# Mutating an antibody Fv against a PadR-like regulator

The target is a PadR-like family transcriptional regulator from Actinomycetota.

Target sequence: MTNEDRRPVWLRGVLDFCLLALLADGEAYGYELARRLEEHGLGTVPGGSLYPALLRREKLGHLRAEWRAGEGGPGRKYYAITPTGRAALEREAVAWRGFAAGVEATITGVAAR

Starting Fv, numbered sequentially along the heavy (H:) and light (L:) chains: VH: EVQLQQSGPELVKPGASVKISCKASGYISISQPMHWVKQSHGKSLEWVGYTALISGHTGYNQKFKSKATLTLDNSSRTAYMELRSLTSEDSAVYYCVRRNRGYGREAGFYWGQGTTLTVSS VL: DIKMTQSPSSMYASLGERVTITCKASQGIDGEISWFQQKPGKSPKTLIYRASSLKDGVPSRFSGSGSGQDYSLTISSLEYEDMGIYYCLQDYDYPLTFGAGTKLELK

The predicted pose of the binder on its target:
């Protein structure tokens, strides 16, 4: 038995929220977003999870996508947050902080190593 | 303009530890990690690792995992690299490096001035 | 780990000469490469990011090109202030890795 990394399971419920938050700091393309998630300690996010999450937020009007031709390199699909997406992010961040505090309170009795 | 100010040069004996600091001033994007790079004699550059600015999450180059400890003090906007069990092979110039993603005037890598570490008996 | 093979390791060139420095990655890196210039006693300075984007304030005689595994930095007409050491860096995947450097000296 190998150790099981639970981060992919936990991230499934919040991935699109995290992606929206990253885009609030500036536009980006998919591979860049995946790298930034990893840099935050959220683990490796496969494309099969990443792009459906972006599409869900695009369908809600929270972000928009634009294809840009490359100059000396490949063309890339860039994502940017919309004003509607920024408003949603602000509301969801408040709700998330309350939810996360509840999770932390629930596990308070579990000893830290 | 972001400026990265590193602590001054260090002369230390083998077996000791040293802690190098890197303070960011001016505007910084908290979404980008702070990186550390070693420049050895003979001019080679090696990436040591990064520290995420809010969470403190670290990623290490395997070569440095047992040598370096990367930490962050968010309140002072100061990143730290501790190097332990020093040998002469640790003598180098160490840089903190900030990566700004995107396009335009602020894009690219921004380097601290470097900290020279000399390990000598 | 992605190995960056930079060449040449050193070169002499004359003022006005066209200079090309290459980096080959051990796998495709999708244009996630930067080029730096380092003067003696100074920190590296970004010239090119994302393969071909010229950093603001860098002279237009510098250009970058390439795709996949093969990338180059070109100085179209060498000037005196271009002497120094040049490095490539891939930031496609961790660990970040540098080329070994190219020392450019005036002939």
């Amino acid at each position: 038995m190998t150790n099981e990394d639970r981060r992919p399971v936990w991230l499934r419920g919040v991935l699109d929220f995290c992606l929206l938050a990253l885009l609030a700091d500036g536009e980006a393309y998919g591979y860049e977003l995946a790298r930034r998630l990893e840099e935050h300690g959220l683990g490796t996010v496969p494309g099969g999870s990443l792009y459906p999450a972006l599409l869900r937020r695009e369908k809600l009007g929270h972000l928009r996508a634009e294809w840009r031709a490359g100059e000396g390199g490949p063309g890339r699909k860039y994502y940017a947050i919309t004003p509607t997406g920024r408003a949603a992010l602000e509301r969801e961040a408040v709700a998330w902080r309350g939810f996360a505090a509840g999770v932390e309170a629930t596990i308070t009795g579990v000893a830290a190593r | 303009e972001v400026q990265l100010q590193q602590s001054g040069p260090e002369l230390v004996k083998p077996g000791a530890s040293v802690k190098i600091s890197c303070k960011a001033s001016g505007y910084i994007s908290i979404s980008q990690p702070m990186h550390w790079v070693k420049q050895s004699h003979g001019k080679s550059l090696e990436w040591v690792g990064y520290t995420a600015l809010i969470s403190g999450h670290t990623g290490y180059n395997q070569k440095f995992k047992s040598k370096a400890t990367l930490t962050l003090d968010n309140s002072s906007r100061t990143a730290y690299m501790e190097l332990r069990s020093l040998t002469s092979e640790d003598s180098a110039v160490y840089y903190c490096v900030r990566r700004n993603r995107g396009y335009g005037r602020e894009a690219g890598f921004y380097w601290g001035q470097g900290t020279t570490l000399t390990v000598s008996s | 780990d992605i190995k960056m093979t930079q060449s040449p390791s050193s070169m002499y060139a004359s003022l006005g000469e066209r200079v090309t420095i290459t980096c080959k990655a051990s796998q495709g890196i999708d244009g996630e490469i930067s080029w730096f210039q380092q003067k003696p006693g100074k920190s590296p300075k970004t010239l090119i990011y994302r393969a071909s984007s010229l950093k603001d304030g860098v002279p237009s005689r510098f250009s970058g090109s390439g795709s996949g595994q093969d990338y180059s930095l070109t100085i179209s007409s060498l000037e005196y202030e271009d002497m120094g050491i040049y490095y490539c860096l891939q930031d496609y995947d961790y660990p970040l890795t540098f080329g070994a450097g190219t020392k450019l000296e005036l002939k």

All structures, and all verdicts on whether binding rises, falls or holds, are computed rather than measured.

## H:Y50S/H:S55G/H:Y103N

In the starting design, the first parent sequence, H:Tyr50 packs against target Glu39, H:Ser55 grazes His40, and H:Tyr103 packs and hydrogen-bonds with Tyr78 (unprefixed residues are always the target's). Shrinking all three is predicted to impair binding severely. No reliable pose emerges, perhaps because too much contact surface disappears at once.

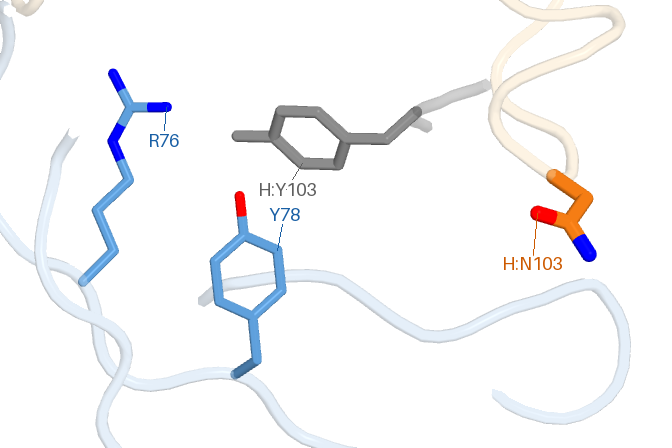
H:Y103N near Arg76 and Tyr78, overlaid on the parent's pose, with the old side chain gray, the new one orange and target residues blue. In every panel, a dashed line is a polar contact in that particular model; only those that persist from model to model count as bonds in the text.

## H:H57N/H:R101D/L:D30L

H:His57 rests on His40 and Gly41, while L:Asp30 bonds to Arg76 through its backbone. H:Arg101, in CDR-H3, forms a salt bridge with Glu39 but lies near Arg36. Predicted affinity is essentially unchanged.

H:Asn57 bonds to the Glu39 backbone, and L:Leu30 keeps the main-chain bond. H:Asp101 pairs with Arg36 but approaches Glu32, so on this mixed-charge helix, reversing a charge apparently trades one repulsion for another.

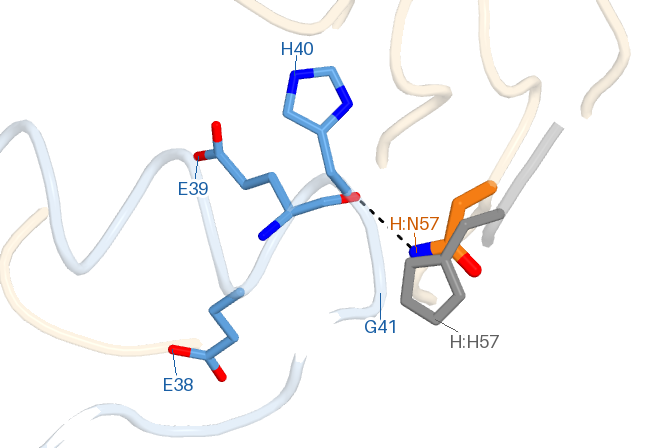
H:H57N beside Glu39, His40 and Gly41.

## H:I30T/H:P33T

In CDR-H1, H:Ile30 has no persistent contact and H:Pro33 packs against Glu39. The modelled interface improves, and this candidate becomes the parent sequence.

H:Thr33 preserves the packing, while H:Thr30 hydrogen-bonds to Asp25 and rests on His40. A small hydroxyl-bearing residue plausibly suits this polar patch better than isoleucine, although neither mutation is tested alone.

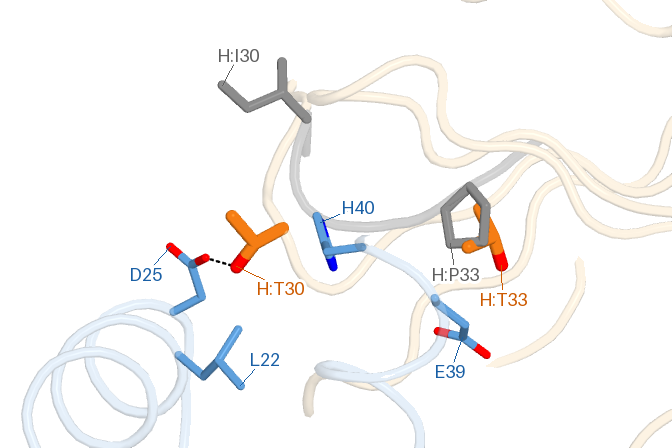
H:I30T/H:P33T near Asp25, Glu39 and His40, with the old binder overlaid on the new pose.

## H:A52H/L:Y92F

H:Ala52 brushes Glu39 and His40; L:Tyr92 packs against Tyr31 and bonds through its backbone to Arg35. Predicted binding holds steady, so the parent stays.

H:His52 adds packing and a hydrogen bond to His40 without evident benefit. L:Phe92 still lies against Tyr31, suggesting that the hydroxyl is dispensable.

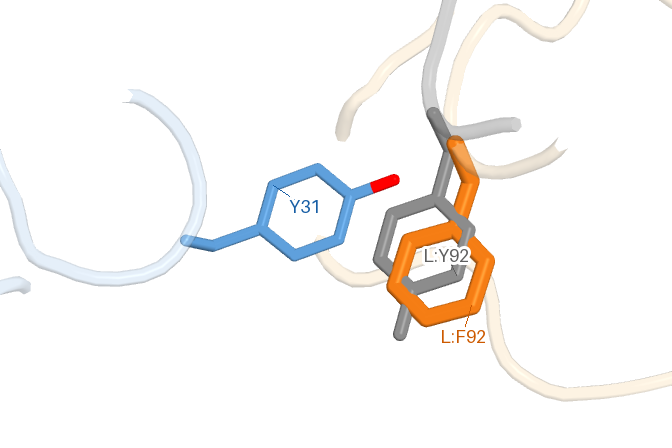
L:Y92F beside Tyr31.

## H:S29F/H:T33S/L:G31F

H:Ser29 touches Asp25, H:Thr33 touches Glu39, and the backbone of L:Gly31 bonds to Arg76. The candidate suffers a large predicted loss and has no dependable pose. Phenylalanine may crowd either formerly small position, but the cause cannot be isolated.

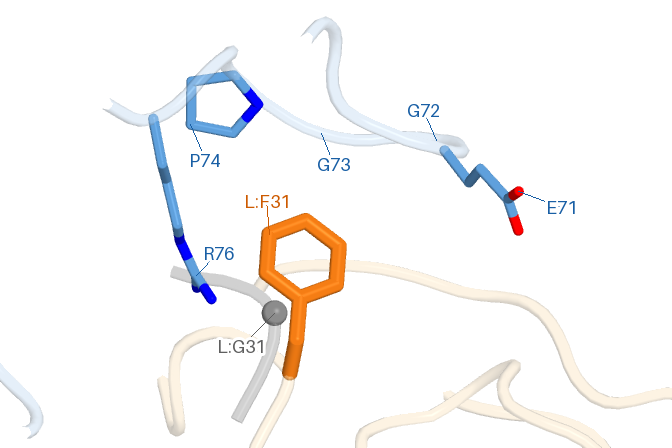
L:G31F near Arg76 and the Glu71–Pro74 loop.

## H:S55T/H:R101I/L:Y92W

H:Ser55 skims Glu39 and His40, H:Arg101 spans Glu32, Arg35 and Arg36 while pairing with Glu39, and L:Tyr92 lies against Tyr31. Predicted affinity decreases.

H:Thr55 remains marginal and L:Trp92 retains the packing. H:Ile101 still touches Glu32 and Arg36 but cannot form polar bonds, a likely handicap among charged residues. A salt bridge from L:Asp93 to Arg35 also disappears.

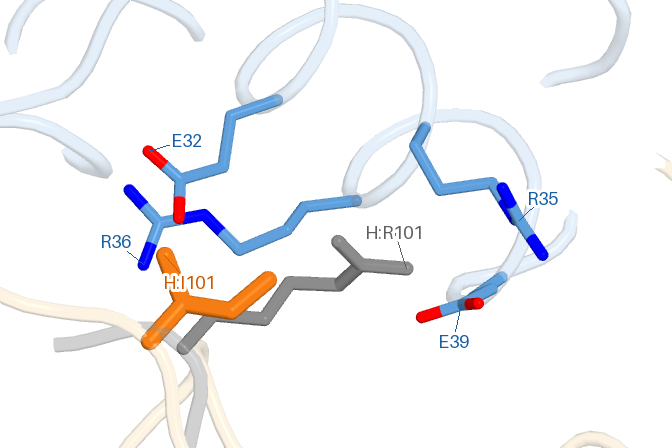
H:R101I among Glu32, Arg35, Arg36 and Glu39.

## L:S52E/L:Y92W/L:Y94M

L:Ser52 bonds to the Glu71 backbone, L:Tyr92 packs against Tyr31, and L:Tyr94 packs and hydrogen-bonds with Glu39. There is no clear predicted gain or loss.

L:Glu52 bonds along the backbone from Glu71 to Gly73 and L:Trp92 stays against Tyr31, but L:Met94 loses touch with the target. These effects may cancel.

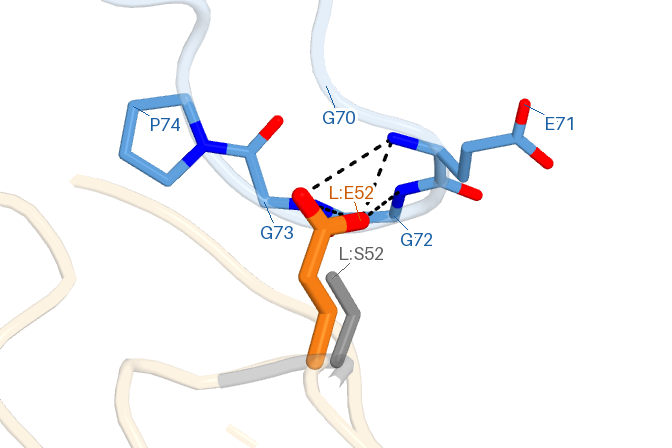
L:S52E along the Gly70–Pro74 loop.

## L:R50N/L:S52Y

In CDR-L2, L:Arg50 forms a salt bridge with Glu32, and L:Ser52 contacts Glu71 and Gly72. The modelled interface fares about as well as the parent's.

L:Tyr52 packs against Glu71 and keeps the bond to its backbone, while L:Asn50 makes no lasting contact. The salt bridge thus seems expendable, unless the tyrosine compensates.

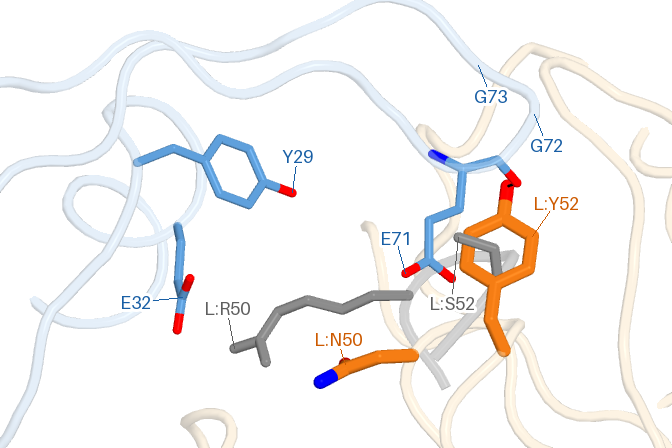
L:R50N/L:S52Y near Tyr29, Glu32 and Glu71.

## H:T33H/H:A52P/L:S52Q

H:Thr33 packs against Glu39, H:Ala52 lightly touches Glu39 and His40, and L:Ser52 meets Glu71 and Gly72. Predicted affinity decreases sharply, leaving no credible pose.

Since L:Ser52 has tolerated larger replacements, suspicion falls on the heavy chain, where histidine could crowd Glu39 or proline distort CDR-H2.

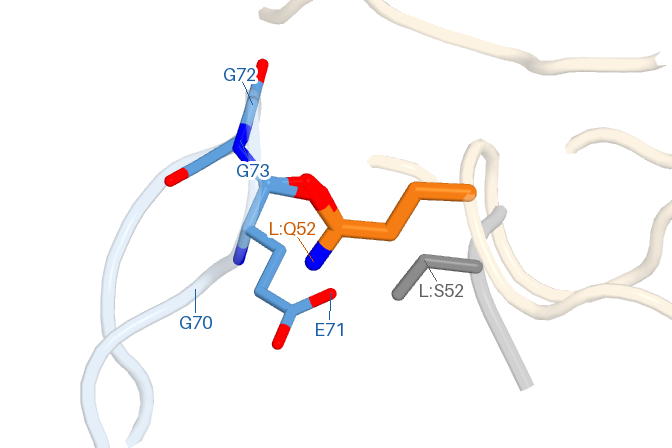
L:S52Q beside Gly70–Gly73.

## H:H57Y/H:R101Y/H:G102N

H:His57 covers Glu39 through Gly41, H:Arg101 pairs with Glu39 beside Arg35 and Arg36, and H:Gly102 grazes Glu32. Together the mutations are predicted to improve binding, and all are carried forward.

H:Tyr57 packs against His40 and Gly41, and H:Asn102 brushes Asp25 and Gly26. H:Tyr101 lies across Glu32, Arg35, Arg36 and Glu39, hydrogen-bonding to the last. A neutral, polar ring may fit here by providing packing and bonding without repulsion, though the credit belongs to the set.

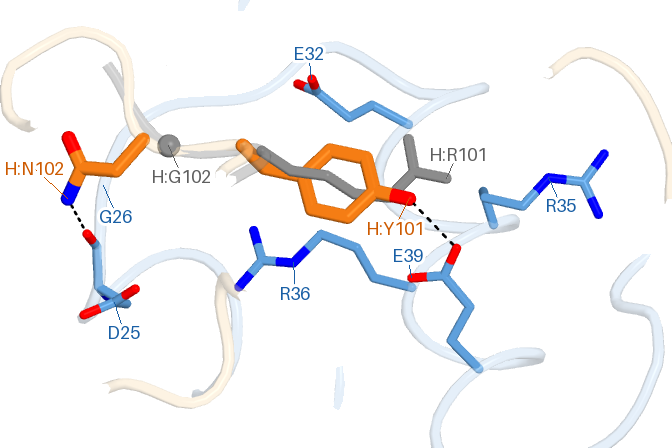
H:R101Y/H:G102N near Asp25, Glu32, Arg36 and Glu39.

## L:G31R/L:D91Y/L:D93K

L:Gly31 sits close to Pro74 and Arg76, L:Asp91 grazes Arg35, and L:Asp93 lies near the like-charged Glu38. The modelled interface deteriorates.

L:Arg31 reaches Glu71 and Gly73, L:Tyr91 bonds to Arg35 through its backbone, and L:Lys93 only skims Arg35. Packing on Tyr29 and Gly72 is lost elsewhere. Added bulk, or positive charge near Arg35 and Arg76, may be responsible.

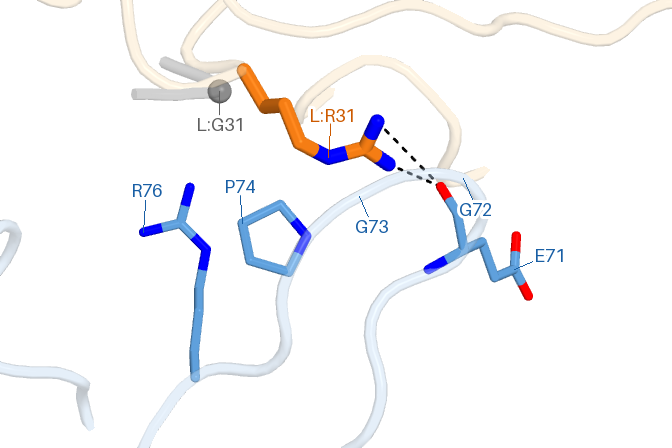
L:G31R near Glu71, Gly73 and Arg76.

## L:Y94W

L:Tyr94, in CDR-L3, packs against Arg35 and Glu39 and hydrogen-bonds to Glu39. Predicted affinity stays level, and the mutation is not retained.

L:Trp94 preserves the packing and bonds to Glu38 instead. Either ring apparently serves, each offering a hydrogen-bond donor to a glutamate.

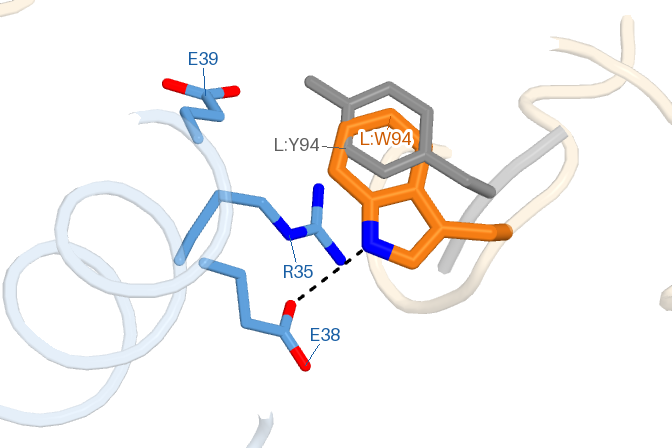
L:Y94W beside Arg35, Glu38 and Glu39.

## H:E106G

H:Glu106, in CDR-H3, has no stable target contact. Replacing it yields a predicted gain and a new parent sequence.

H:Gly106 makes no contact either, but H:Tyr103 now bonds to Glu32, and L:Arg50 switches from Glu32 to Tyr78. The effect is presumably indirect, through loop shape or the removed negative charge.

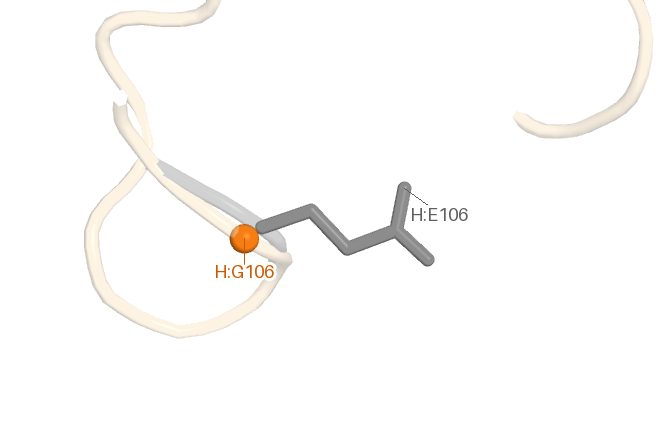
H:E106G, with no target residue close enough to draw.

## H:R99S/H:N102P/L:D30Y

H:Arg99 lies near Arg35, H:Asn102 now bonds to the Asp25 backbone, and L:Asp30 bonds through its own backbone to Arg76. This candidate is predicted to impair binding greatly.

L:Tyr30 keeps its bond, but H:Ser99 makes no steady contact and H:Pro102 only skims Glu27 and Glu32. H:Tyr27 and H:Ser29 also lose their bonds to Asp25, suggesting that the heavy chain shifts away from an important anchor.

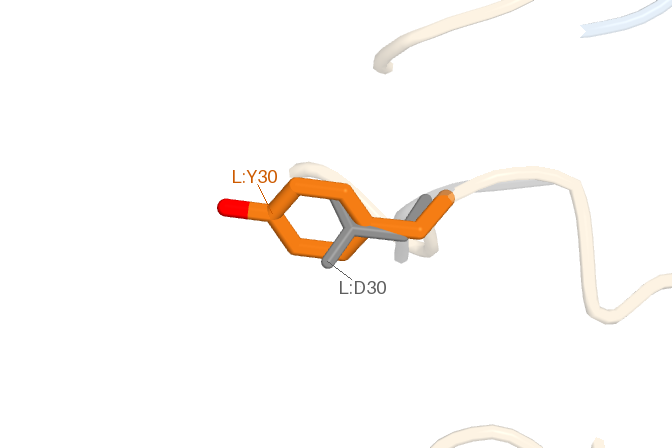
L:D30Y, with no target residue within drawing range.

## H:Y101R/L:E32D/L:Y94D

H:Tyr101 and L:Tyr94 both pack and hydrogen-bond with Glu39. L:Glu32 contacts Tyr29 and Tyr31 and pairs with Arg35 and Arg76. The modelled interface deteriorates markedly.

H:Arg101 pairs with Glu39 but approaches Arg35, which L:Asp94 now engages. The shorter L:Asp32 loses Arg35 and its packing on both tyrosines. The new salt bridges seemingly cannot repay the lost packing.

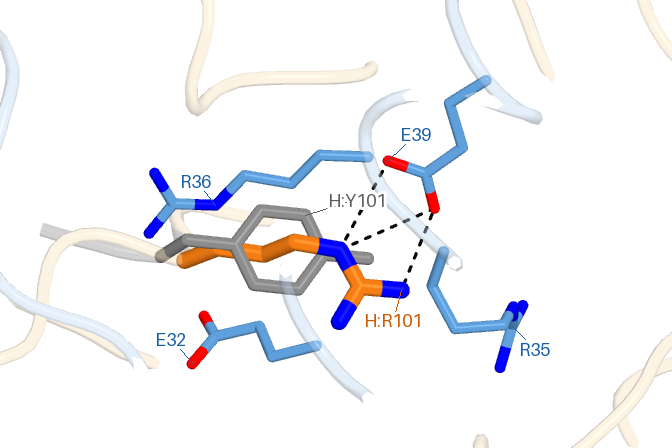
H:Y101R among Glu32, Arg35, Arg36 and Glu39.

## H:Y103D/L:Y92F/L:Y94W

H:Tyr103 contacts Glu27, Glu32 and Tyr78, L:Tyr92 lies against Tyr31, and L:Tyr94 bonds to Glu39. Predicted affinity increases, so this candidate becomes the parent.

L:Phe92 keeps the packing and adds a backbone bond to Arg35, while L:Trp94 covers Arg35 and Glu39 and bonds to Glu38. H:Tyr50 gains a bond to the Glu38 backbone, and L:Arg50 regains Glu32. Yet H:Asp103 gives up its packing and sits near the like-charged Glu27, and both light-chain mutations appeared earlier in neutral candidates. The contacts only partly explain the gain.

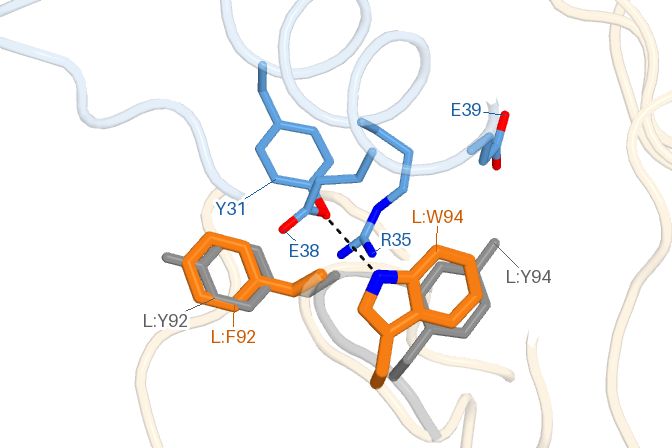
L:Y92F/L:Y94W near Tyr31, Arg35, Glu38 and Glu39.

## H:S29L/L:F92H

H:Ser29 hydrogen-bonds to Asp25, while L:Phe92 packs against Tyr31 and makes backbone bonds to Tyr31 and Arg35. The result is a large predicted loss.

H:Leu29 makes no steady contact, and neighboring H:Tyr27 also releases Asp25. L:His92 still touches Tyr31 but loses the backbone bonds. Either mutation could be responsible, although the earlier candidate with H:S29F also fared poorly.

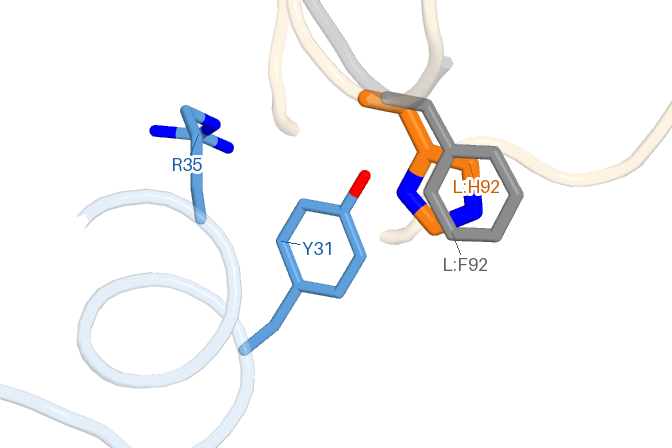
L:F92H beside Tyr31 and Arg35.

## The final design

The best design carries H:I30T/H:P33T/H:H57Y/H:R101Y/H:G102N/H:Y103D/H:E106G and L:Y92F/L:Y94W. It is modelled with confidence and predicted to bind far better than the starting Fv.

Final sequence: VH: EVQLQQSGPELVKPGASVKISCKASGYISTSQTMHWVKQSHGKSLEWVGYTALISGYTGYNQKFKSKATLTLDNSSRTAYMELRSLTSEDSAVYYCVRRNYNDGRGAGFYWGQGTTLTVSS VL: DIKMTQSPSSMYASLGERVTITCKASQGIDGEISWFQQKPGKSPKTLIYRASSLKDGVPSRFSGSGSGQDYSLTISSLEYEDMGIYYCLQDFDWPLTFGAGTKLELK

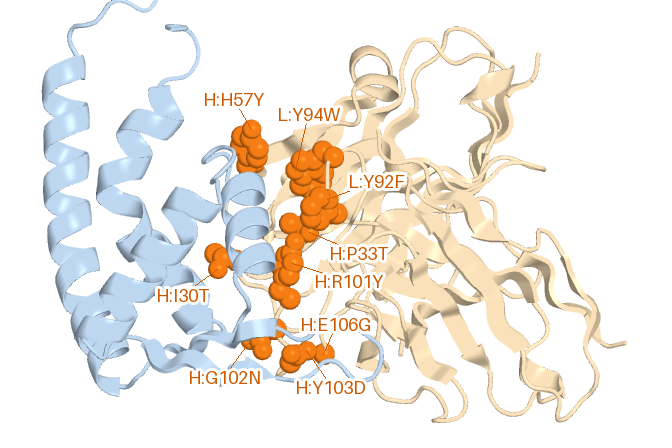
The final complex, with the target pale blue, the binder pale orange and side chains that differ from the start as orange spheres.

## What this target wants from a binder

Against the charged helix from Tyr31 to His40, the predictions favor aromatic side chains, often with a hydrogen-bond donor. H:Tyr50, H:Tyr101 and L:Trp94 surround Glu39, which also pairs with H:Arg99 and touches H:Thr33. H:Tyr57 covers His40 and Gly41, and L:Phe92 packs against Tyr31, where tyrosine and tryptophan also appear tolerated.

Around Asp25 they favor hydrogen-bonding groups, supplied by H:Tyr27, H:Ser29, H:Ser31 and H:Asn102, with H:Thr30 alongside at His40. Near Tyr29 and Arg76 they favor the long acidic side chain of L:Glu32 and backbone bonds from L:Asp30 and L:Gly31. Away from the contacts, glycine is preferred to glutamate at H:106.

Most warnings come from combined mutations and are tentative. The predictions argue against bulk at H:29 or L:31, proline at H:52 or H:102, a purely aliphatic residue at H:101, and trading aromatic packing around Glu39 for salt bridges. Extra contacts with the Glu71–Gly73 loop bring no clear predicted benefit.